# A nanobody against a Paracoccus N-acetyltransferase domain-containing protein

Target, an N-acetyltransferase domain-containing protein from Paracoccus: MLPLRLRAEHRDGPQSGMGLLARHPARFRLRGLNRPDAPLLAAHLLRLSPEDRRARFHGGMSESAINGYVNRIDWHGAYVFGTFIGGELRGVAELVPMGDGDAEIAVSVEPRFRHDGLGRLLVVAAMLAARRLGMARVVLDYLPRNTAMAALMKELGARTQFKGQVIEAVITLPARQEAGATEEA

Starting nanobody, numbered sequentially like the target: QVQLQESGGGLVQAGGSLRLSCAASGRTSSIFEMGWFRQAPGKEREFVTAIFWSIGYTNYADSVKGRFTISRDNAKNTAYLQMNSLKPEDTAVYYCAGLFLVNRALGEFELYWGQGTQVTVSS

Predicted complex (target, then binder):
């Protein structure tokens, strides 16, 4: 089966992690992952479908390749965040500084939780971490057919361009707000 | 720790306007996202709108887009919901919700709720 049919949720506008917690009062956590969490990260990535792995890694990855990737993470040079719902890791964001004030964000969410706003929450959390680290921009790469990511990048105001087989999205991080500033949407 | 206090609800004629406020107290430097949900009698609580505190990005449920506007005042740790062109279908208890970083060392977030404020839109 070549095309992956995404489940569309009717009346499913953009949602935050608050929407997930309102429907499922199980304990929600978003925390940094460290080297002891490597098995949790590997298990999460192995639960992704081939299509989801392609979206995350821009190509298929075998079990051994995923384990190798996780074993090579520089846990001191990258910032890895995990979302836990009911104690189970359901989504991950990785923030990797690239130099020159840029950082790359990679995100994966298990399909069961994809339409609950968890990906949006993870990306914004990584953007805030990048901003606190003094980064000026964050960069995300995704396949052109990844319509969920495309919608999120448009919502977040990313500038996009084709770069070979992928779309590169660049988000300029807002300057830190001075105390007392008020914004309207 | 964190408390959310809502205000501004009431009775209004269809086509009218109301402005809700939600003031956060306690560990307010940890606000990540604030917004509103609503619950009409006999229905499930539904998302209305939210704003990411530090970067100001917003989202809205389709049913309120173009009529409702969320904003924030960082100095007062307060979110505002301007509700215009109100319809009887907007009648509900409106709950402020806030997602807070409650343990920076562990990266833990928690969701807090206000007590709710009644909005009633008459024909």
């Amino acid at each position: 089966m070549l095309p992956l049919r995404l489940r569309a949720e009717h009346r499913d506008g953009p949602q935050s992690g608050m929407g997930l917690l309102a429907r499922h009062p199980a304990r929600f956590r978003l925390r940094g992952l460290n080297r002891p969490d490597a098995p949790l990260l590997a298990a999460h990535l192995l639960r992704l479908s081939p299509e989801d792995r392609r979206a995350r890694f821009h190509g298929g990855m075998s079990e051994s390749a995923i384990n190798g990737y996780v074993n090579r993470i520089d846990w001191h040079g990258a910032y890895v965040f995990g979302t836990f719902i009911g104690g189970e890791l359901r989504g991950v964001a990785e923030l990797v500084p690239m130099g020159d004030g840029d950082a790359e964000i990679a995100v994966s969410v298990e399909p069961r939780f994809r339409h609950d706003g968890l990906g949006r929450l993870l990306v914004v959390a990584a953007m805030l971490a990048a901003r606190r680290l003094g980064m000026a921009r964050v960069v995300l790469d995704y396949l052109p057919r990844n319509t969920a990511m495309a919608a999120l990048m448009k919502e977040l105001g990313a500038r996009t361009q084709f770069k070979g087989q992928v779309i590169e999205a660049v988000i300029t991080l807002p300057a830190r707000q001075e105390a007392g500033a008020t914004e309207e949407a | 720790q964190v408390q959310l206090q809502e205000s501004g609800g009431g009775l209004v004629q269809a086509g009218g306007s109301l402005r809700l406020s939600c003031a956060a107290s306690g560990r307010t430097s940890s606000i990540f996202e604030m917004g509103w949900f609503r619950q009409a009698p006999g229905k499930e609580r539904e998302f209305v709108t939210a704003i990411f505190w530090s970067i100001g990005y917003t989202n809205y449920a389709d049913s309120v887009k173009g009529r409702f506007t969320i904003s924030r005042d960082n100095a007062k740790n307060t979110a505002y919901l301007q509700m215009n062109s109100l319809k009887p279908e907007d009648t509900a208890v409106y709950y402020c919700a806030g997602l807070f970083l409650v343990n920076r060392a562990l990266g833990e977030f928690e969701l807090y709720w206000g007590q709710g404020t009644q909005v009633t839109v008459s024909s």

All structures and binding outcomes below were predicted by computation, and none has been measured.

## CDR1 and CDR2 against the target's helices

The first variant, F32→Q in the nanobody's CDR1, was predicted to be deleterious. F32 had rested on target L121, V124, A125 and L128, a nonpolar helical surface. With glutamine, no reliable complex emerged, probably because a polar amide is a poor substitute for an aromatic ring on such a patch. The starting design remained the baseline.

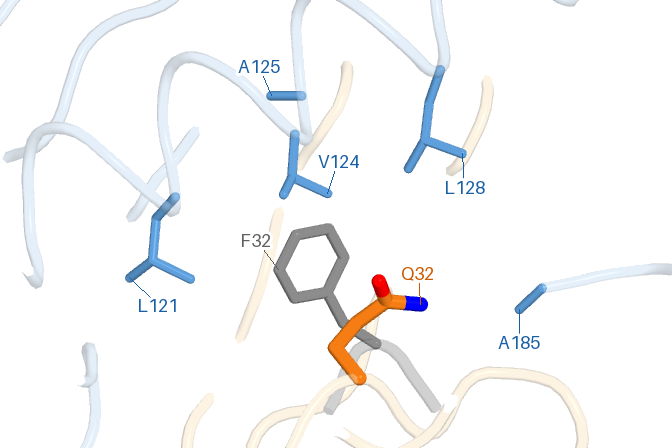
F32→Q near target L121, V124, A125 and L128, with the old side chain gray, the new one orange and target residues blue. These views use one predicted model apiece and draw its polar contacts as dashes; the text follows the consensus of the predictions, so the two can differ.

G56→R, in CDR2, was expected to reduce affinity. The glycine had made no consistent contact with the target, and the arginine variant could not be placed with confidence, so contacts offered no explanation.

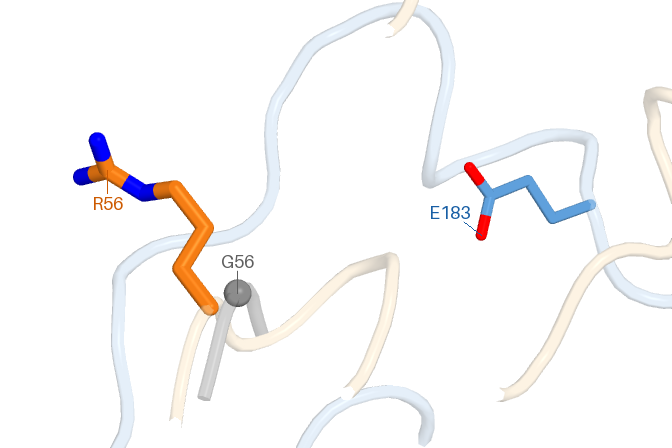
G56→R beside target E183.

G56→K was also disfavored by the calculation, and its binding mode was equally uncertain. The loop may need glycine's backbone freedom here, or may not tolerate a long cationic side chain. Glycine was retained.

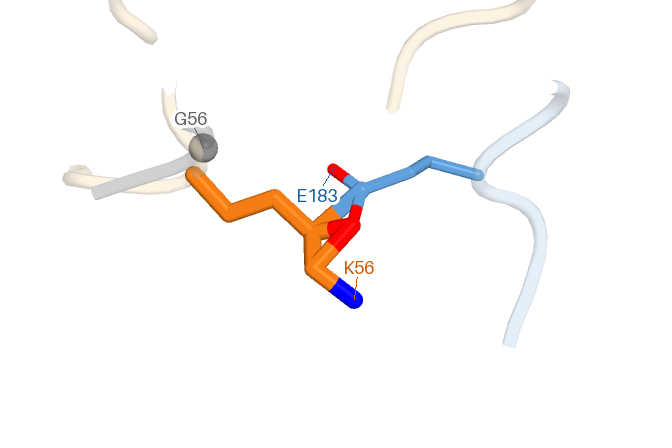
G56→K beside target E183.

For M34→N + F52→S, the predicted effect was negative. In CDR1, M34 had only grazed target M18, while F52 in CDR2 had lain against target R120 and V124. The variant gave no dependable pose. Removing the ring could have cost packing, and replacing a methionine that usually points into the nanobody core could have disturbed the fold. The two effects could not be separated.

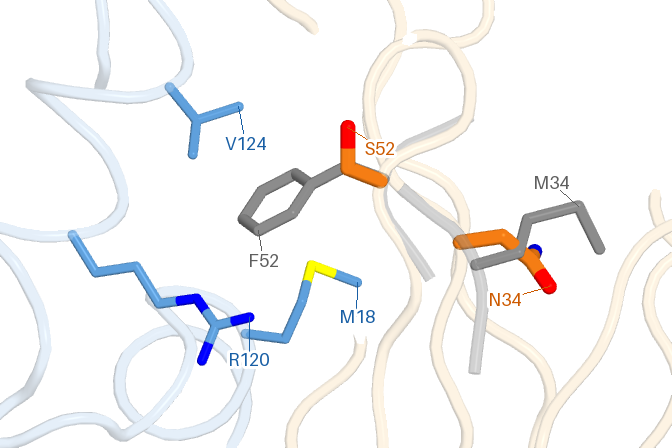
M34→N + F52→S, shown with target M18, R120 and V124.

## The R120 region and the CDR3 edge

N59→S + F109→Y was predicted to be beneficial. In CDR2, N59 had simply packed against target R120, whereas serine hydrogen-bonded to it and touched target S16. In CDR3, F109 had contacted target F28 and L30. Tyrosine kept only L30, but added a hydrogen bond between their backbones.

The pose shifted, bringing binder F32 onto L30 and separating binder R104 from the like-charged target R132. Any of these changes might have helped, so neither substitution could take sole credit. The pair became the new baseline.

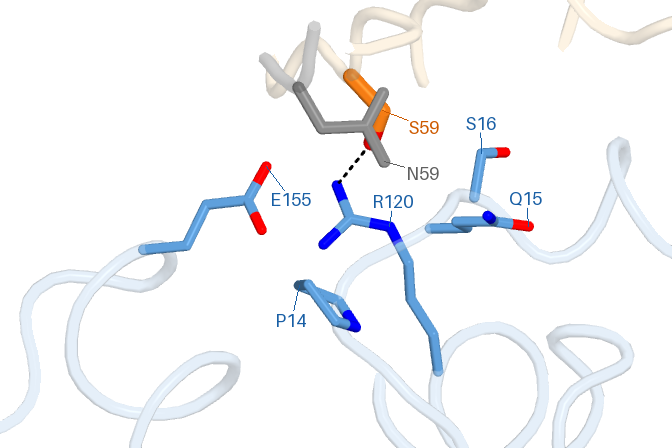
N59→S among target P14, Q15, S16, R120 and E155.

The calculation disfavored S59→R. Arginine reached target Q15 and hydrogen-bonded to its backbone, but it also replaced serine's hydrogen bond to target R120 with a close approach of two positive charges. Repulsion plausibly outweighed the extra contact, and serine stayed.

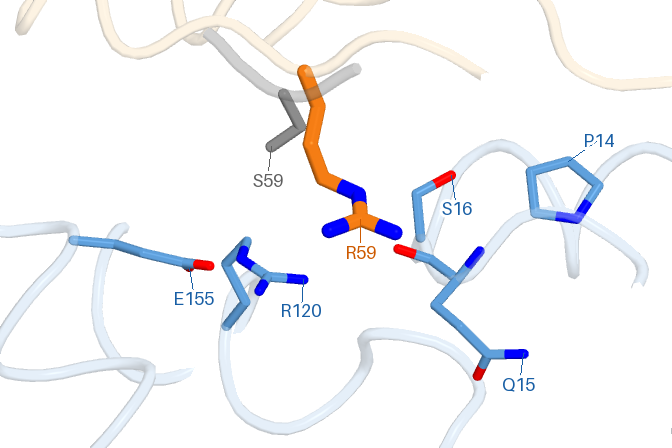
S59→R among target P14, Q15, S16, R120 and E155.

F52→L was expected to reduce affinity. Where phenylalanine had covered target R120 and V124, leucine left the complex without a well-defined arrangement. This single substitution suggested that hydrophobicity alone was insufficient, and that the ring's size or flat shape mattered.

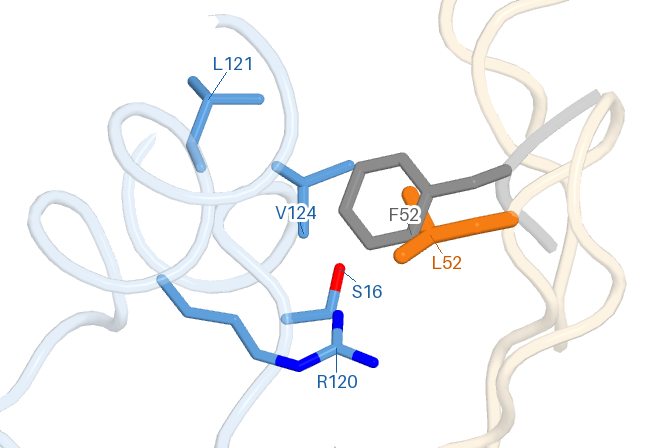
F52→L near target S16, R120, L121 and V124.

## The patch between M127 and P174

For I55→L, in CDR2, the predicted effect was positive. Isoleucine had touched target L128 and P174. Leucine kept both and added M127 and R131, perhaps because branching one carbon farther from the backbone fitted this surface better.

The nanobody also moved. Among other changes, its T58 gained a backbone hydrogen bond to target R120, and the backbone bond to target L30 passed from binder Y109 to G107. L55 joined the baseline.

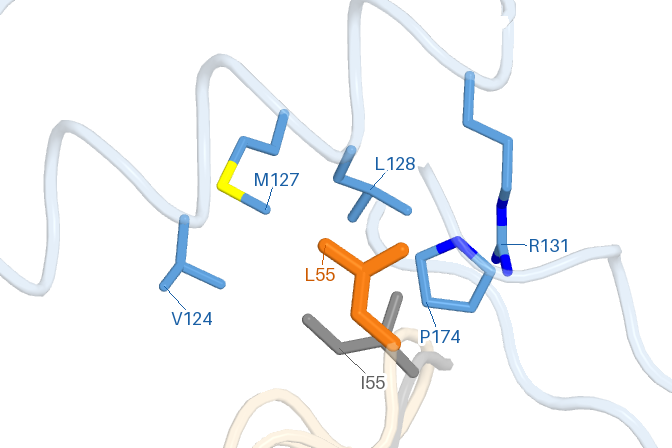
I55→L against target V124, M127, L128, R131 and P174.

L55→Q was predicted to be strongly deleterious. Glutamine gave up leucine's packing and merely brushed target V124 and L128. In the altered pose, binder Y57 also lost target P174. Since the two side chains are similar in size, the site appeared to require nonpolar character as well as a suitable shape. Leucine was kept.

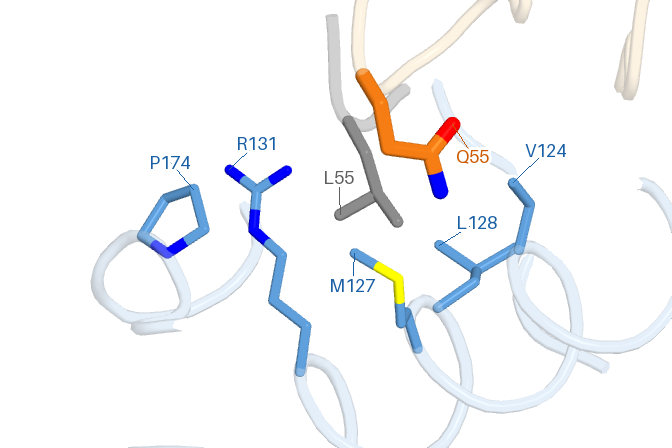
L55→Q against target V124, M127, L128, R131 and P174.

## The strand at L30 and the helix at M18

G107→A, in CDR3, was disfavored by the calculation. The glycine backbone had hydrogen-bonded to that of target L30, whereas alanine only skimmed L30, R31 and G32. Binder L106 gained a backbone bond to G32, but F32 lost target L121 and Y57 lost target P174. Even a methyl group may have been enough to disturb the loop's fit along this strand, and the substitution was dropped.

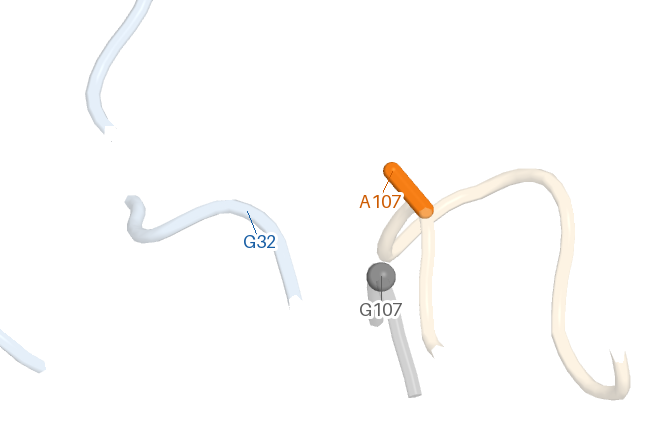
G107→A near target G32, with the old binder superimposed on the new pose.

E33→P, in CDR1, was expected to enhance affinity. Both residues packed on target M18, and the glutamate's original hydrogen bond to target S16 was already absent from the baseline. The pose shifted so that binder F32 regained target V124 and framework F37 met target L21 and A22, although T58 lost its bond to R120. Removing a charge from beside a methionine was a plausible source of the gain. Proline was carried forward.

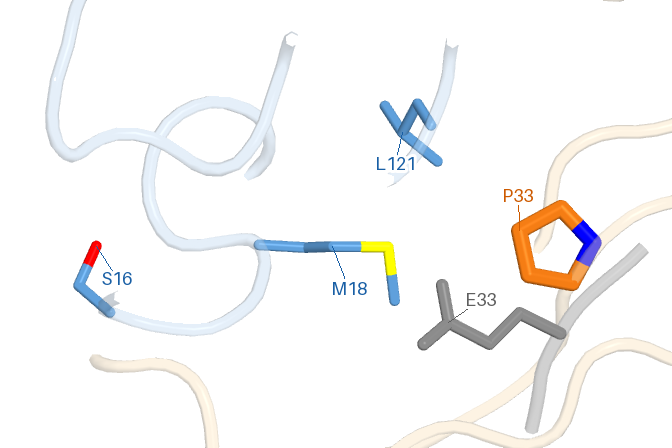
E33→P near target S16, M18 and L121.

## The helical face from R120 to R132

For F32→Y + F52→Y, the predicted effect was strongly negative. Y32 hydrogen-bonded to the backbone of target L121 and A125 and touched L30, but lost L128. Y52 retained target R120, L121 and V124 but no longer reached M18. As the pose changed, binder L106 also lost the backbone bond to target G32 that it made in the baseline.

The new hydrogen bonds may have been poor compensation for burying hydroxyl groups on a nonpolar surface, although neither tyrosine was tested alone. Both phenylalanines stayed.

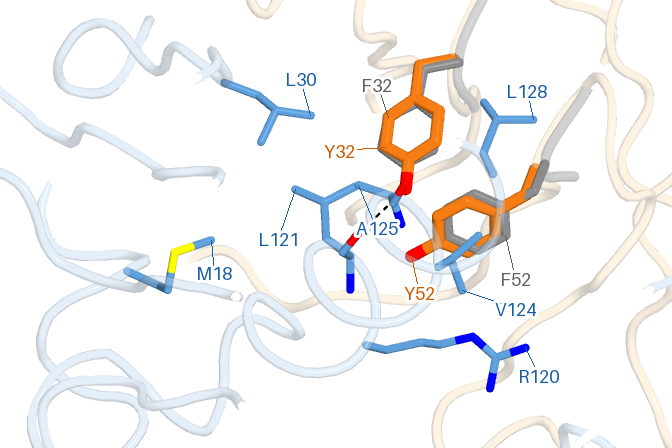
F32→Y + F52→Y against target M18, L30, R120, L121, V124, A125 and L128.

P33→I was predicted to be neutral. Isoleucine packed on target M18 just as proline had. This suggested that the earlier gain owed more to replacing glutamate with a nonpolar residue than to proline's rigidity. The baseline kept P33.

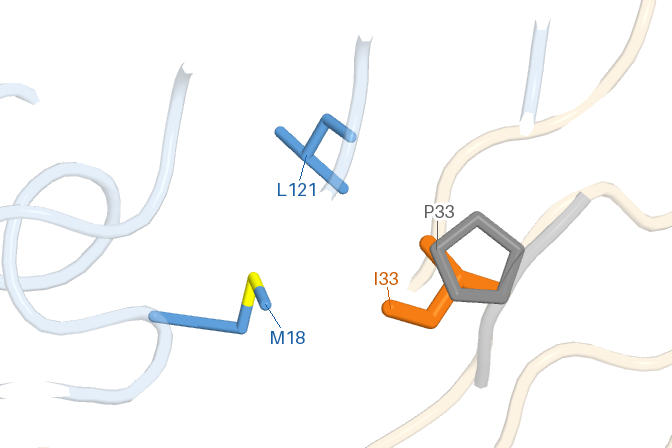
P33→I beside target M18 and L121.

The calculation favored S54→E, in CDR2. Serine had made a backbone hydrogen bond to target R131. Glutamate instead formed salt bridges with both R131 and R132 and packed against L128. It probably suited this border because its methylene groups could cover nonpolar surface while its carboxylate reached the arginines. E54 entered the baseline.

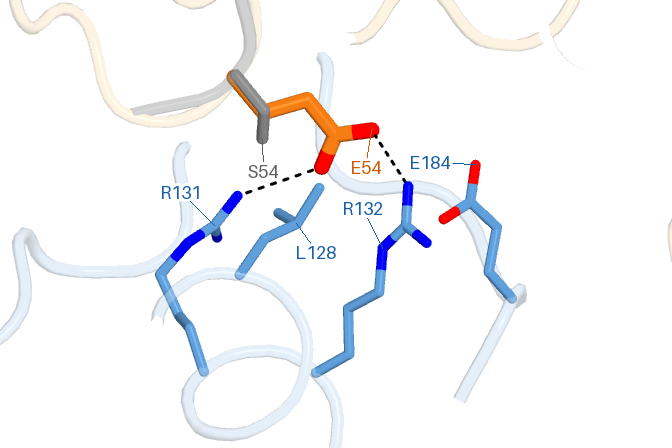
S54→E near target L128, R131, R132 and E184.

F52→I + L106→Y was expected to reduce affinity sharply. Of the four target residues that F52 had covered, M18, R120, L121 and V124, isoleucine retained only V124. Binder L55 also lost target M127. In CDR3, Y106 preserved leucine's backbone bond to target G32. The lost packing and the earlier F52→L result pointed toward position 52, though a contribution from Y106 could not be excluded. The pair was not adopted.

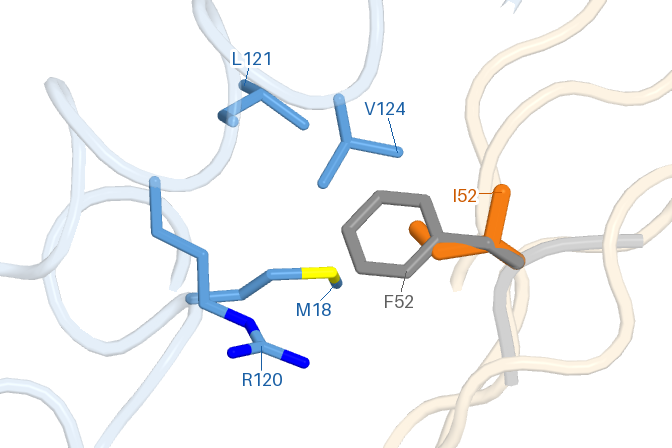
F52→I near target M18, R120, L121 and V124.

## What the target wants from a binder

The best design carried E33→P + S54→E + I55→L + N59→S + F109→Y. Its interface was modelled with confidence, and the calculation favored it by a wide margin over the starting nanobody.

Best design: QVQLQESGGGLVQAGGSLRLSCAASGRTSSIFPMGWFRQAPGKEREFVTAIFWELGYTSYADSVKGRFTISRDNAKNTAYLQMNSLKPEDTAVYYCAGLFLVNRALGEYELYWGQGTQVTVSS

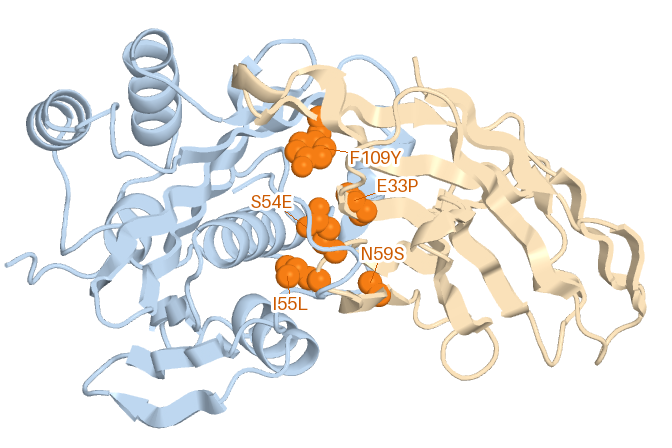
The whole complex, with the target pale blue, the binder pale orange and side chains that differ from the start as orange spheres.

The predictions favored a nonpolar center, with binder F32 and F52 covering the target helix from R120 to L128. No variant replacing either ring was favored. Leucine was preferred at binder position 55, against target M127, L128 and P174, while proline and isoleucine served about equally at 33, beside target M18.

At the margins, the calculation favored glutamate at binder position 54, facing target R131 and R132, and serine over arginine at 59, near target R120. CDR3 lay along the target strand, with backbone bonds from L106 and Y109 and salt bridges from E108 and E110 to target R29. Framework F37 and W113 covered target L21 and A22, although these framework residues and the two CDR3 glutamates were never varied.

The predictions argued against polar side chains on the nonpolar center, positive charge beside target R120, and the tested replacements of binder G56 and G107. Additional hydrogen bonds did not guarantee a predicted gain when they came with lost packing or like-charge repulsion.